Scientist: A proline sits at the start of a helix, just past a short polar loop, at our site on 50S ribosomal protein L29 from Nitrospirales. The target sequence is: MAKRRSLQEDATTLKTKVKKSLAGNDNPEGDSSIRSLRKRLRRVQRKVRTAKRQEDQRKSKKAPAEA

The starting antibody Fv is: VH: EVQLQQSGAELVKPGASVKLSCTASGFAISFNELHWVKQRPEQGLEWIGRIIQMIDEERYDPKFQGKATITADTSSNSAYLQVSSLTSEDTAVYYCARPHNKFGRFKYWGQGTSVTVSS VL: DIQMTQTTSSLSASLGDRVTISCRASQDIKKQLNWYQQKPDGTVKLLIYYASKLSSGVPSRFSGSGSGTDYSLTISNLEQEDVATYFCQQSLNEPRTFGGGTKLEIK

Predicted complex (target, then binder):
């Protein structure tokens, strides 16, 4: 599904941004932008898991009926 | 104030696994990289790998791929190194280290954990 | 992988001497070079980072220089507490790699 692939690309982009922000940061714990990126990454990852669960449920309901 | 406290010495048999711990104080491991370094007796330092817990990313030197596993637990503010299928070549002191923010320098080191593999 | 070479594995000098420890990278590491001191008890301490920057709390008699592939650590006015093994380490790429170390002794 294009939506699930797009969410996985968003997660990869966010991971890259987190890595870059950590590498140059004297006080990452005090940096609200890093906490914001972490929250955004967690939200995207939850959406990926939800989309996966919904797709699995759809596949299960569309499975051929046993003869 | 930043400290890395490592678990105690281990005497283990060949073929077993060992799990070493590194507990941080003065900083949160979830906001930092945590690295592991190996030193065999009378030899130099070898980088094993590191973990970036915030993004669930580990990276290993190819020599340790499949041999070493690095994990972290934010609730205990600790990182772990598991070394599997132990042989005499795994007899070493293992250090955890945290890089400072710039230039990939290891400013903070644990005291080291000695692992001895003997039959 | 970037290989780091410290050609001198051991070095003997007298108190008050000036010693230089060399380190060579297999490729340009763009001054991404750190130096560490390991005391006989195993304690590891950062001395120099980014080729020439002195880590906090390190005596100014330690200095670093170099660029490209060739780097050095200089210890001036050698003291007994400097008995240790010195490692260079590149931080340009992963895997991080260390030189083989140079063991310094006082005669």
């Amino acid at each position: 599904m294009a939506k699930r692939r797009s969410l996985q690309e968003d997660a990869t982009t966010l991971k890259t941004k987190v890595k870059k922000s950590l590498a140059g940061n004297d006080n990452p714990e005090g940096d609200s932008s890093i906490r914001s990126l972490r929250k955004r990454l967690r939200r995207v990852q939850r959406k990926v898991r939800t989309a996966k669960r919904q797709e699995d449920q759809r596949k299960s309901k569309k499975a051929p009926a046993e003869a | 104030e930043v400290q890395l406290q490592q678990s105690g010495a281990e005497l283990v048999k060949p073929g077993a696994s060992v799990k070493l711990s590194c507990t941080a104080s003065g900083f949160a491991i979830s906001f930092n990289e945590l690295h592991w370094v190996k030193q065999r007796p009378e030899q130099g330092l070898e980088w094993i790998g590191r973990i970036i817990q915030m993004i669930d990313e580990e990276r290993y030197d190819p020599k340790f791929q499949g041999k070493a596993t690095i994990t972290a637990d934010t609730s205990s503010n600790s990182a772990y190194l598991q070394v599997s299928s132990l042989t005499s070549e795994d007899t070493a002191v293992y250090y955890c280290a945290r890089p400072h923010n710039k230039f990939g320098r290891f400013k903070y080191w644990g005291q080291g954990t000695s692992v001895t593999v003997s039959s | 992988d970037i290989q780091m070479t410290q050609t001198t594995s051991s070095l003997s000098a007298s108190l008050g001497d000036r010693v230089t420890i060399s380190c060579r990278a297999s490729q340009d590491i763009k001054k991404q070079l750190n130096w560490y001191q390991q005391k006989p008890d195993g304690t590891v301490k950062l001395l120099i980072y980014y080729a020439s920057k002195l880590s906090s709390g390190v005596p100014s008699r330690f200095s670093g220089s170099g660029s490209g592939t060739d780097y050095s650590l200089t210890i001036s006015n050698l003291e007994q507490e400097d008995v240790a093994t010195y490692f260079c380490q590149q931080s340009l790429n992963e895997p991080r790699t260390f030189g083989g170390g140079t063991k310094l002794e006082i005669k």

How do they meet?

Colleague: Every structure and outcome here is computed, with nothing measured. HC and LC mark the antibody's heavy and light chains, each numbered sequentially, and unprefixed residues belong to the target. In CDR-H1, HC F31 lies against that proline, P28, along with E29, I34 and R35. In CDR-H2, HC M54 and HC I55 meet V18 and nearby helical residues. In CDR-H3, HC N101 hydrogen-bonds to the loop at N25 and D26.

Scientist: What does the first step, HC I55F, do?

Colleague: It ranks worse than the start. Phenylalanine keeps isoleucine's contacts with K15, V18 and K19 and adds L41. New polar contacts appear nearby, but HC M54 loses I34 and HC A28 stops packing against E29. The larger ring may shift how the antibody sits.

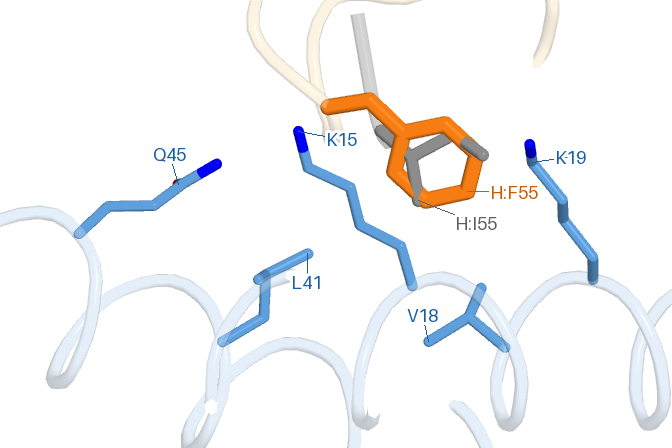
HC I55F beside K15, V18, K19 and L41, with the old side chain gray, the new one orange and target residues blue. These views use one predicted model apiece and draw its polar contacts as dashes; the discussion ignores those that don't recur across predictions.

Scientist: And HC F27M + F31Y + N32P + N101Q?

Colleague: The modelled interface deteriorates. HC F27 and HC N32 only graze the target originally, while the other two positions make substantial contacts. The variant cannot be placed reliably, so the cause is unclear.

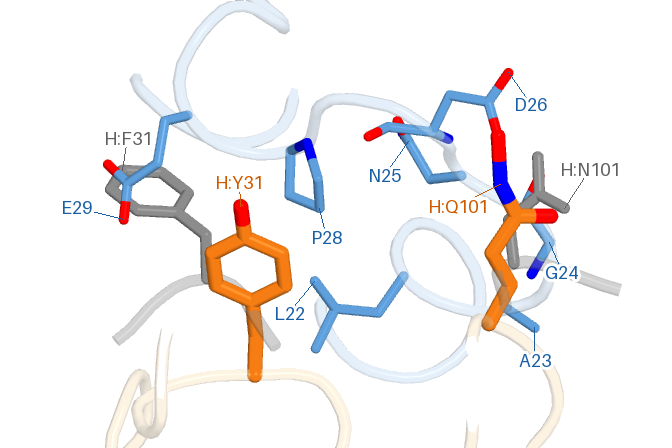
HC F31Y + N101Q near N25, D26, P28 and E29.

Scientist: How does HC F31M fare alone?

Colleague: It ranks worse. Methionine retains E29 but gives up P28, I34 and R35. CDR-H3 gains some contacts, including a salt bridge from HC R105 to D26, yet these apparently cannot replace the ring's broad coverage.

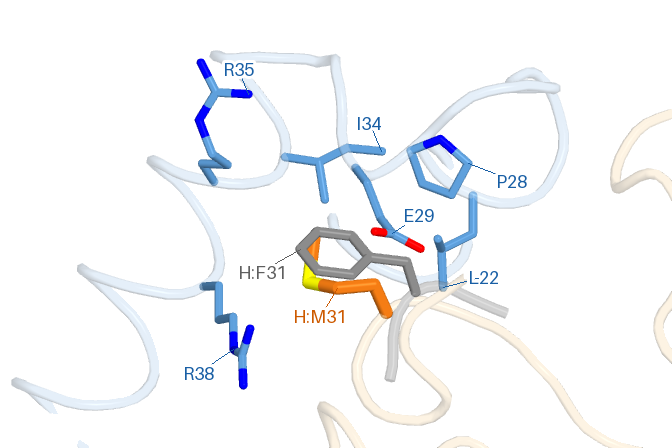
HC F31M with P28, E29, I34 and R35.

Scientist: What about HC F31G?

Colleague: This also ranks worse. Glycine makes a backbone hydrogen bond to R38, but has no side chain to cover the patch, and HC M54 loses V18. The missing packing probably outweighs the new bond.

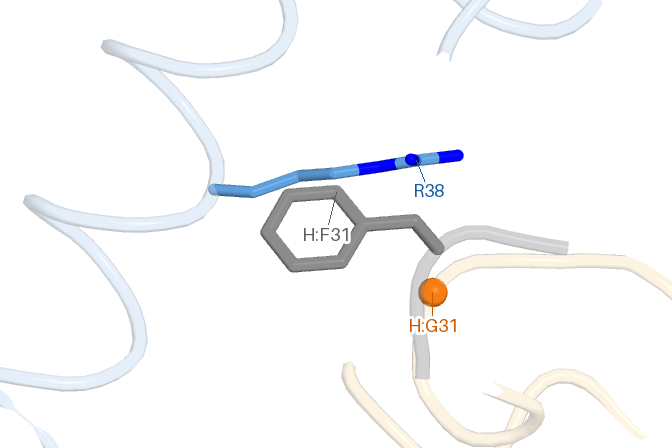
HC F31G near R38, with the old binder laid onto the new pose.

Scientist: What happens with HC S30I + M54L + I55V + N101W?

Colleague: The modelled interface deteriorates. HC I30 only brushes R38, as serine does. HC L54 trades I34 for L22 and adds a backbone bond to R38, while HC V55 reaches L41 but loses K19 and the bond to K15. HC W101 rests on the loop without asparagine's hydrogen bonds. No single substitution can be blamed.

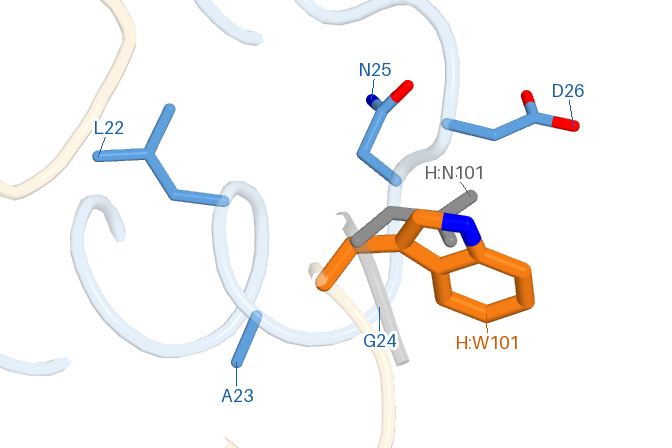
HC N101W beside G24, N25 and D26.

Scientist: And HC A28N + M54F + I55K + N101K?

Colleague: It ranks far worse, with no dependable pose. The original residues touch E29, the V18 patch and the loop. Lysine at HC 55 might be repelled by K15 and K19, though this step cannot isolate that effect.

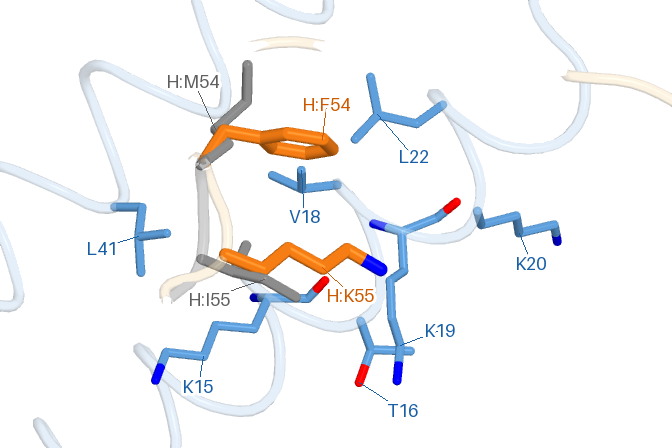
HC I55K + M54F near K15, V18 and K19, with the variant laid onto the earlier design's pose.

Scientist: Where does HC S30A + F31Y + M54R + N101S rank?

Colleague: Far worse, and again its placement is uncertain. HC M54 normally lies against V18, I34 and R38. Arginine would bring positive charge to a hydrophobic patch edged by another arginine, a plausible problem among these four changes.

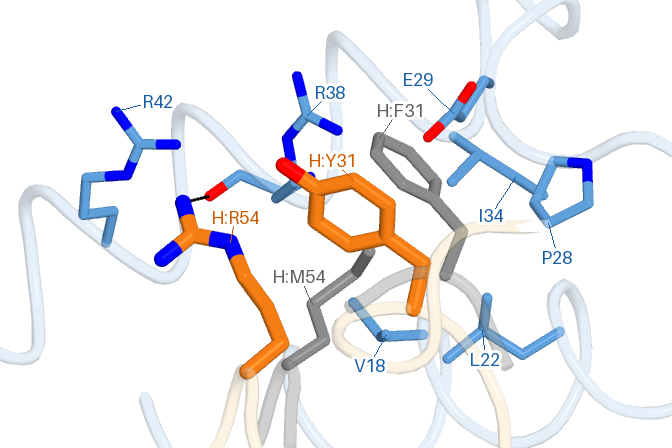
HC F31Y + M54R with V18, P28, I34 and R38.

Scientist: What does HC N101R do by itself?

Colleague: The ranking is essentially unchanged, so the start remains the current lead. Arginine touches G24 and gives up the hydrogen bonds to N25 and D26, suggesting that those bonds contribute little overall. Exposed polar groups can often bond to water instead.

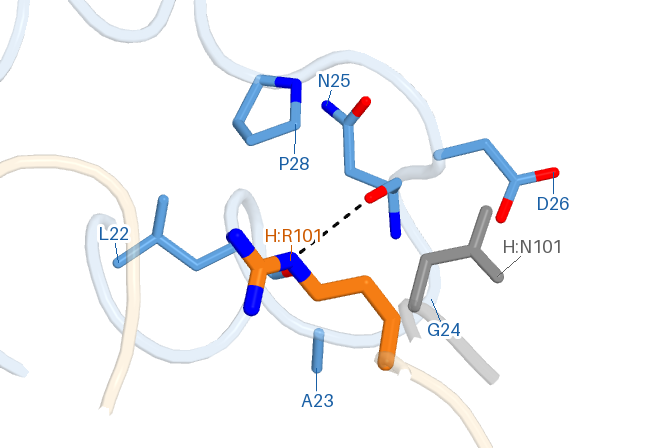
HC N101R near G24, N25 and D26.

Scientist: How about HC F31I?

Colleague: The modelled interface deteriorates. Isoleucine touches E29 and R38 but misses P28, I34 and R35. Together with methionine and glycine, it suggests that this position needs a broad, flat ring and that hydrophobicity alone is insufficient.

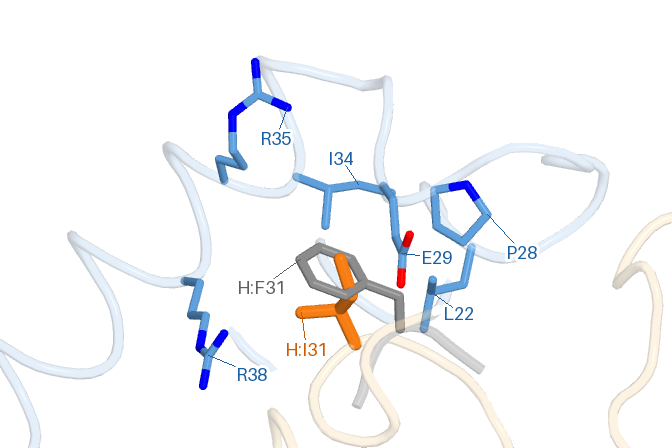
HC F31I with P28, E29, I34, R35 and R38.

Scientist: And HC N32Y?

Colleague: The modelled interface improves, and this becomes the current lead. Asparagine hardly reaches P28, whereas tyrosine lies against P28 and E29 and hydrogen-bonds to E29. Aromatic rings pack well against proline, and a hydroxyl can donate to a carboxylate, so tyrosine probably suits both neighbours.

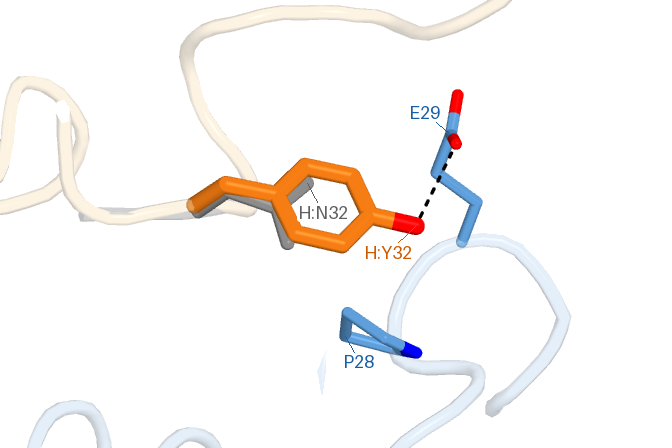
HC N32Y beside P28 and E29.

Scientist: With that carried forward, what does HC N101V do?

Colleague: It ranks about level and is not kept. In the current lead, the asparagine hydrogen-bonds to L22, N25 and D26. Valine simply rests against G24 and N25, and HC F31 loses R35. Again, the hydrogen bonds at HC 101 seem dispensable.

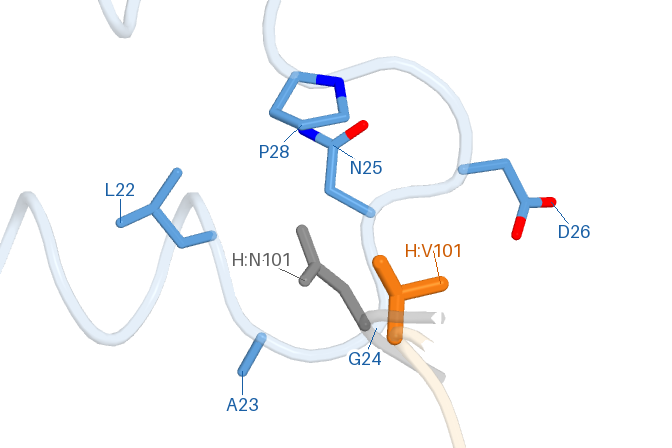
HC N101V near L22, G24, N25 and D26.

Scientist: What comes of HC F27H + M54L + I55S + N101L?

Colleague: The modelled interface deteriorates sharply, leaving no trustworthy pose. Serine at HC 55 would remove much of the hydrocarbon that meets K15, V18 and K19. That may matter, but the other substitutions could contribute too.

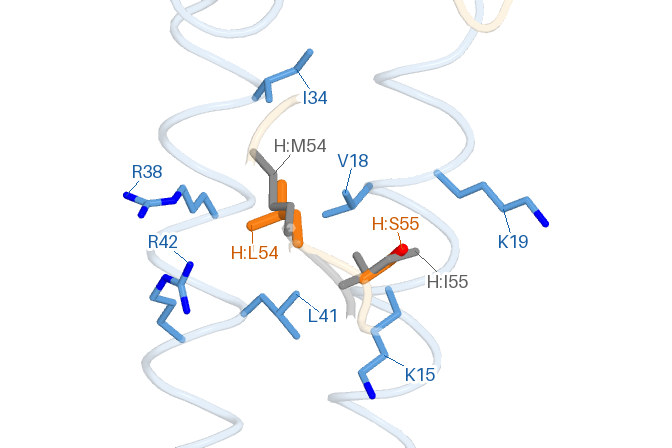
HC M54L + I55S with K15, V18, K19, I34 and R38.

Scientist: And HC F31Y + N101Y + K102G + LC S91G?

Colleague: The ranking holds about steady, and the current lead stays. HC Y31 keeps phenylalanine's contacts except R35. HC Y101 covers G24, N25 and D26 without hydrogen bonds, and HC G102 loses lysine's backbone bond to D26. LC 91, in CDR-L3, has no lasting contact either way. Gains and losses may cancel.

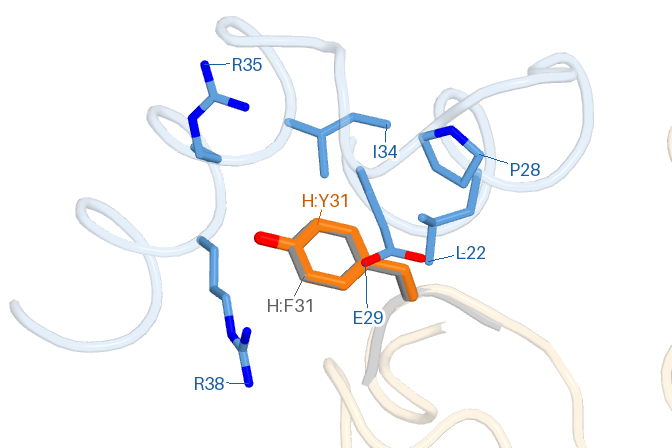
HC F31Y with P28, E29, I34 and R35.

Scientist: What does HC Y32E do?

Colleague: It ranks far worse. Tyrosine covers P28 and E29 and bonds to E29, while the glutamate variant has no reliable placement. Losing the ring and setting a negative charge beside E29 could both contribute.

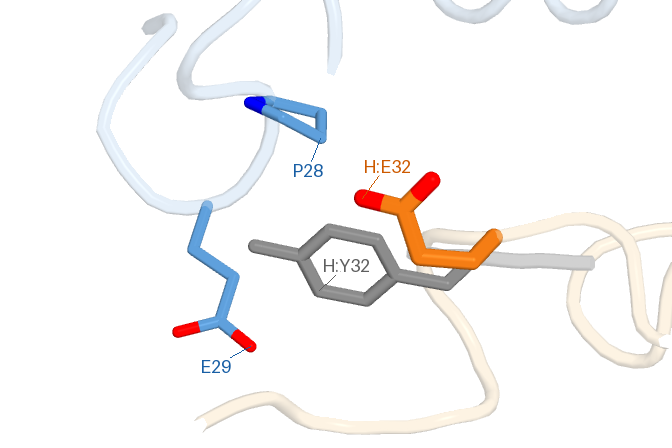
HC Y32E beside P28 and E29.

Scientist: How about HC F31Y + H100F + N101Y + LC K31N?

Colleague: It ranks better, and all four substitutions enter the current lead. HC Y31 keeps the whole patch and adds R38. HC F100 lies against D26, which histidine only skims. HC Y101 loses the bonds to L22 and N25 but spreads across L22, G24, N25 and P28, retaining the backbone bond to D26. LC 31, in CDR-L1, makes no stable contact before or after. Wider packing plausibly explains the gain, though both tyrosines also appear in an earlier, neutral step, and no substitution earns individual credit.

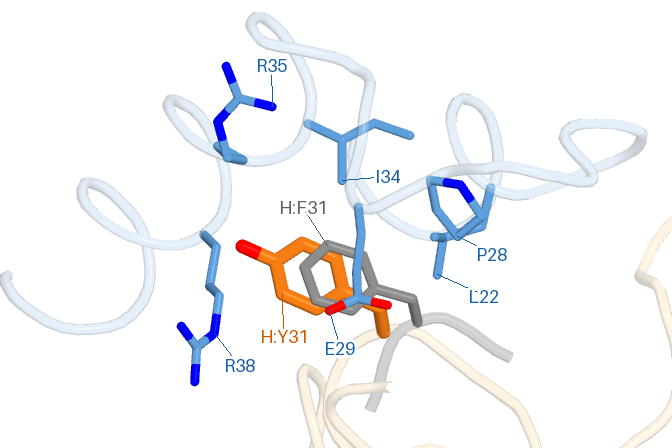
HC F31Y with P28, E29, I34, R35 and R38.

Scientist: And HC I55F + Y101F + K102R + R105Y?

Colleague: The modelled interface deteriorates greatly. HC F55 adds L22 and L41, but HC F101 keeps only L22 and P28, letting go of the loop. HC Y105 loses arginine's salt bridge to D26, while HC R102 forms one in place of a backbone bond. Reduced loop coverage may matter, and HC I55F also ranks worse alone, but the contacts do not clearly explain so large a drop.

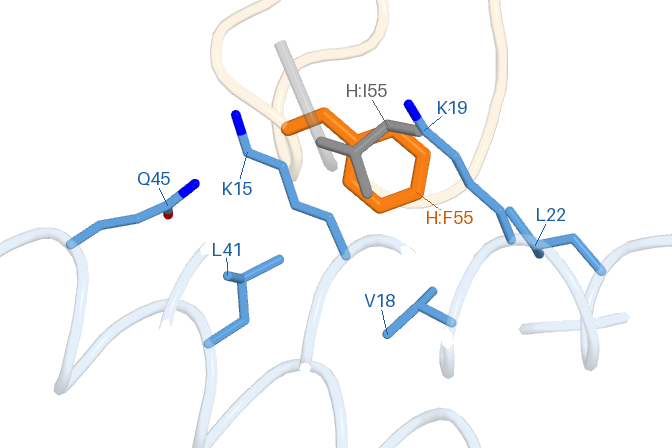
HC I55F with K15, V18, K19, L22 and L41.

Scientist: Which design ranks best overall?

Colleague: The one carrying HC F31Y + N32Y + H100F + N101Y + LC K31N. It ranks far better than the start, and its interface is predicted with moderate confidence. Its sequence is: VH: EVQLQQSGAELVKPGASVKLSCTASGFAISYYELHWVKQRPEQGLEWIGRIIQMIDEERYDPKFQGKATITADTSSNSAYLQVSSLTSEDTAVYYCARPFYKFGRFKYWGQGTSVTVSS VL: DIQMTQTTSSLSASLGDRVTISCRASQDIKNQLNWYQQKPDGTVKLLIYYASKLSSGVPSRFSGSGSGTDYSLTISNLEQEDVATYFCQQSLNEPRTFGGGTKLEIK

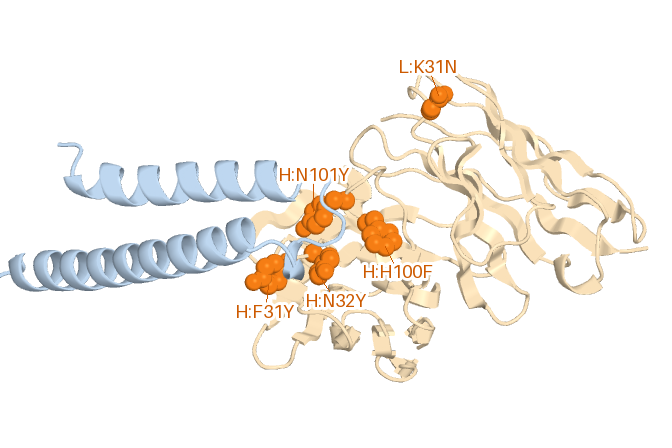
The whole final complex, with the target pale blue, the binder pale orange and side chains that differ from the start as orange spheres.

Scientist: So what does this target want from a binder?

Colleague: The predictions favor aromatic rings around P28, supplied by the heavy chain. HC 31 does best with phenylalanine or tyrosine spanning P28, E29 and I34, and tyrosine at HC 32 adds packing and a hydrogen bond to E29. On the V18 patch, they favor keeping the hydrophobic HC M54 and HC I55, with HC E57 pairing with K19, though HC 54 is never changed alone. HC 101 tolerates varied side chains. The best design meets the loop with HC F100 and HC Y101, and holds D26 through a backbone bond from HC K102 and a salt bridge from HC R105.

The predictions disfavor non-aromatic residues at HC 31, glutamate at HC 32 and phenylalanine at HC 55. Positive or small polar residues facing the V18 patch also look unfavorable, although that evidence comes only from combined substitutions.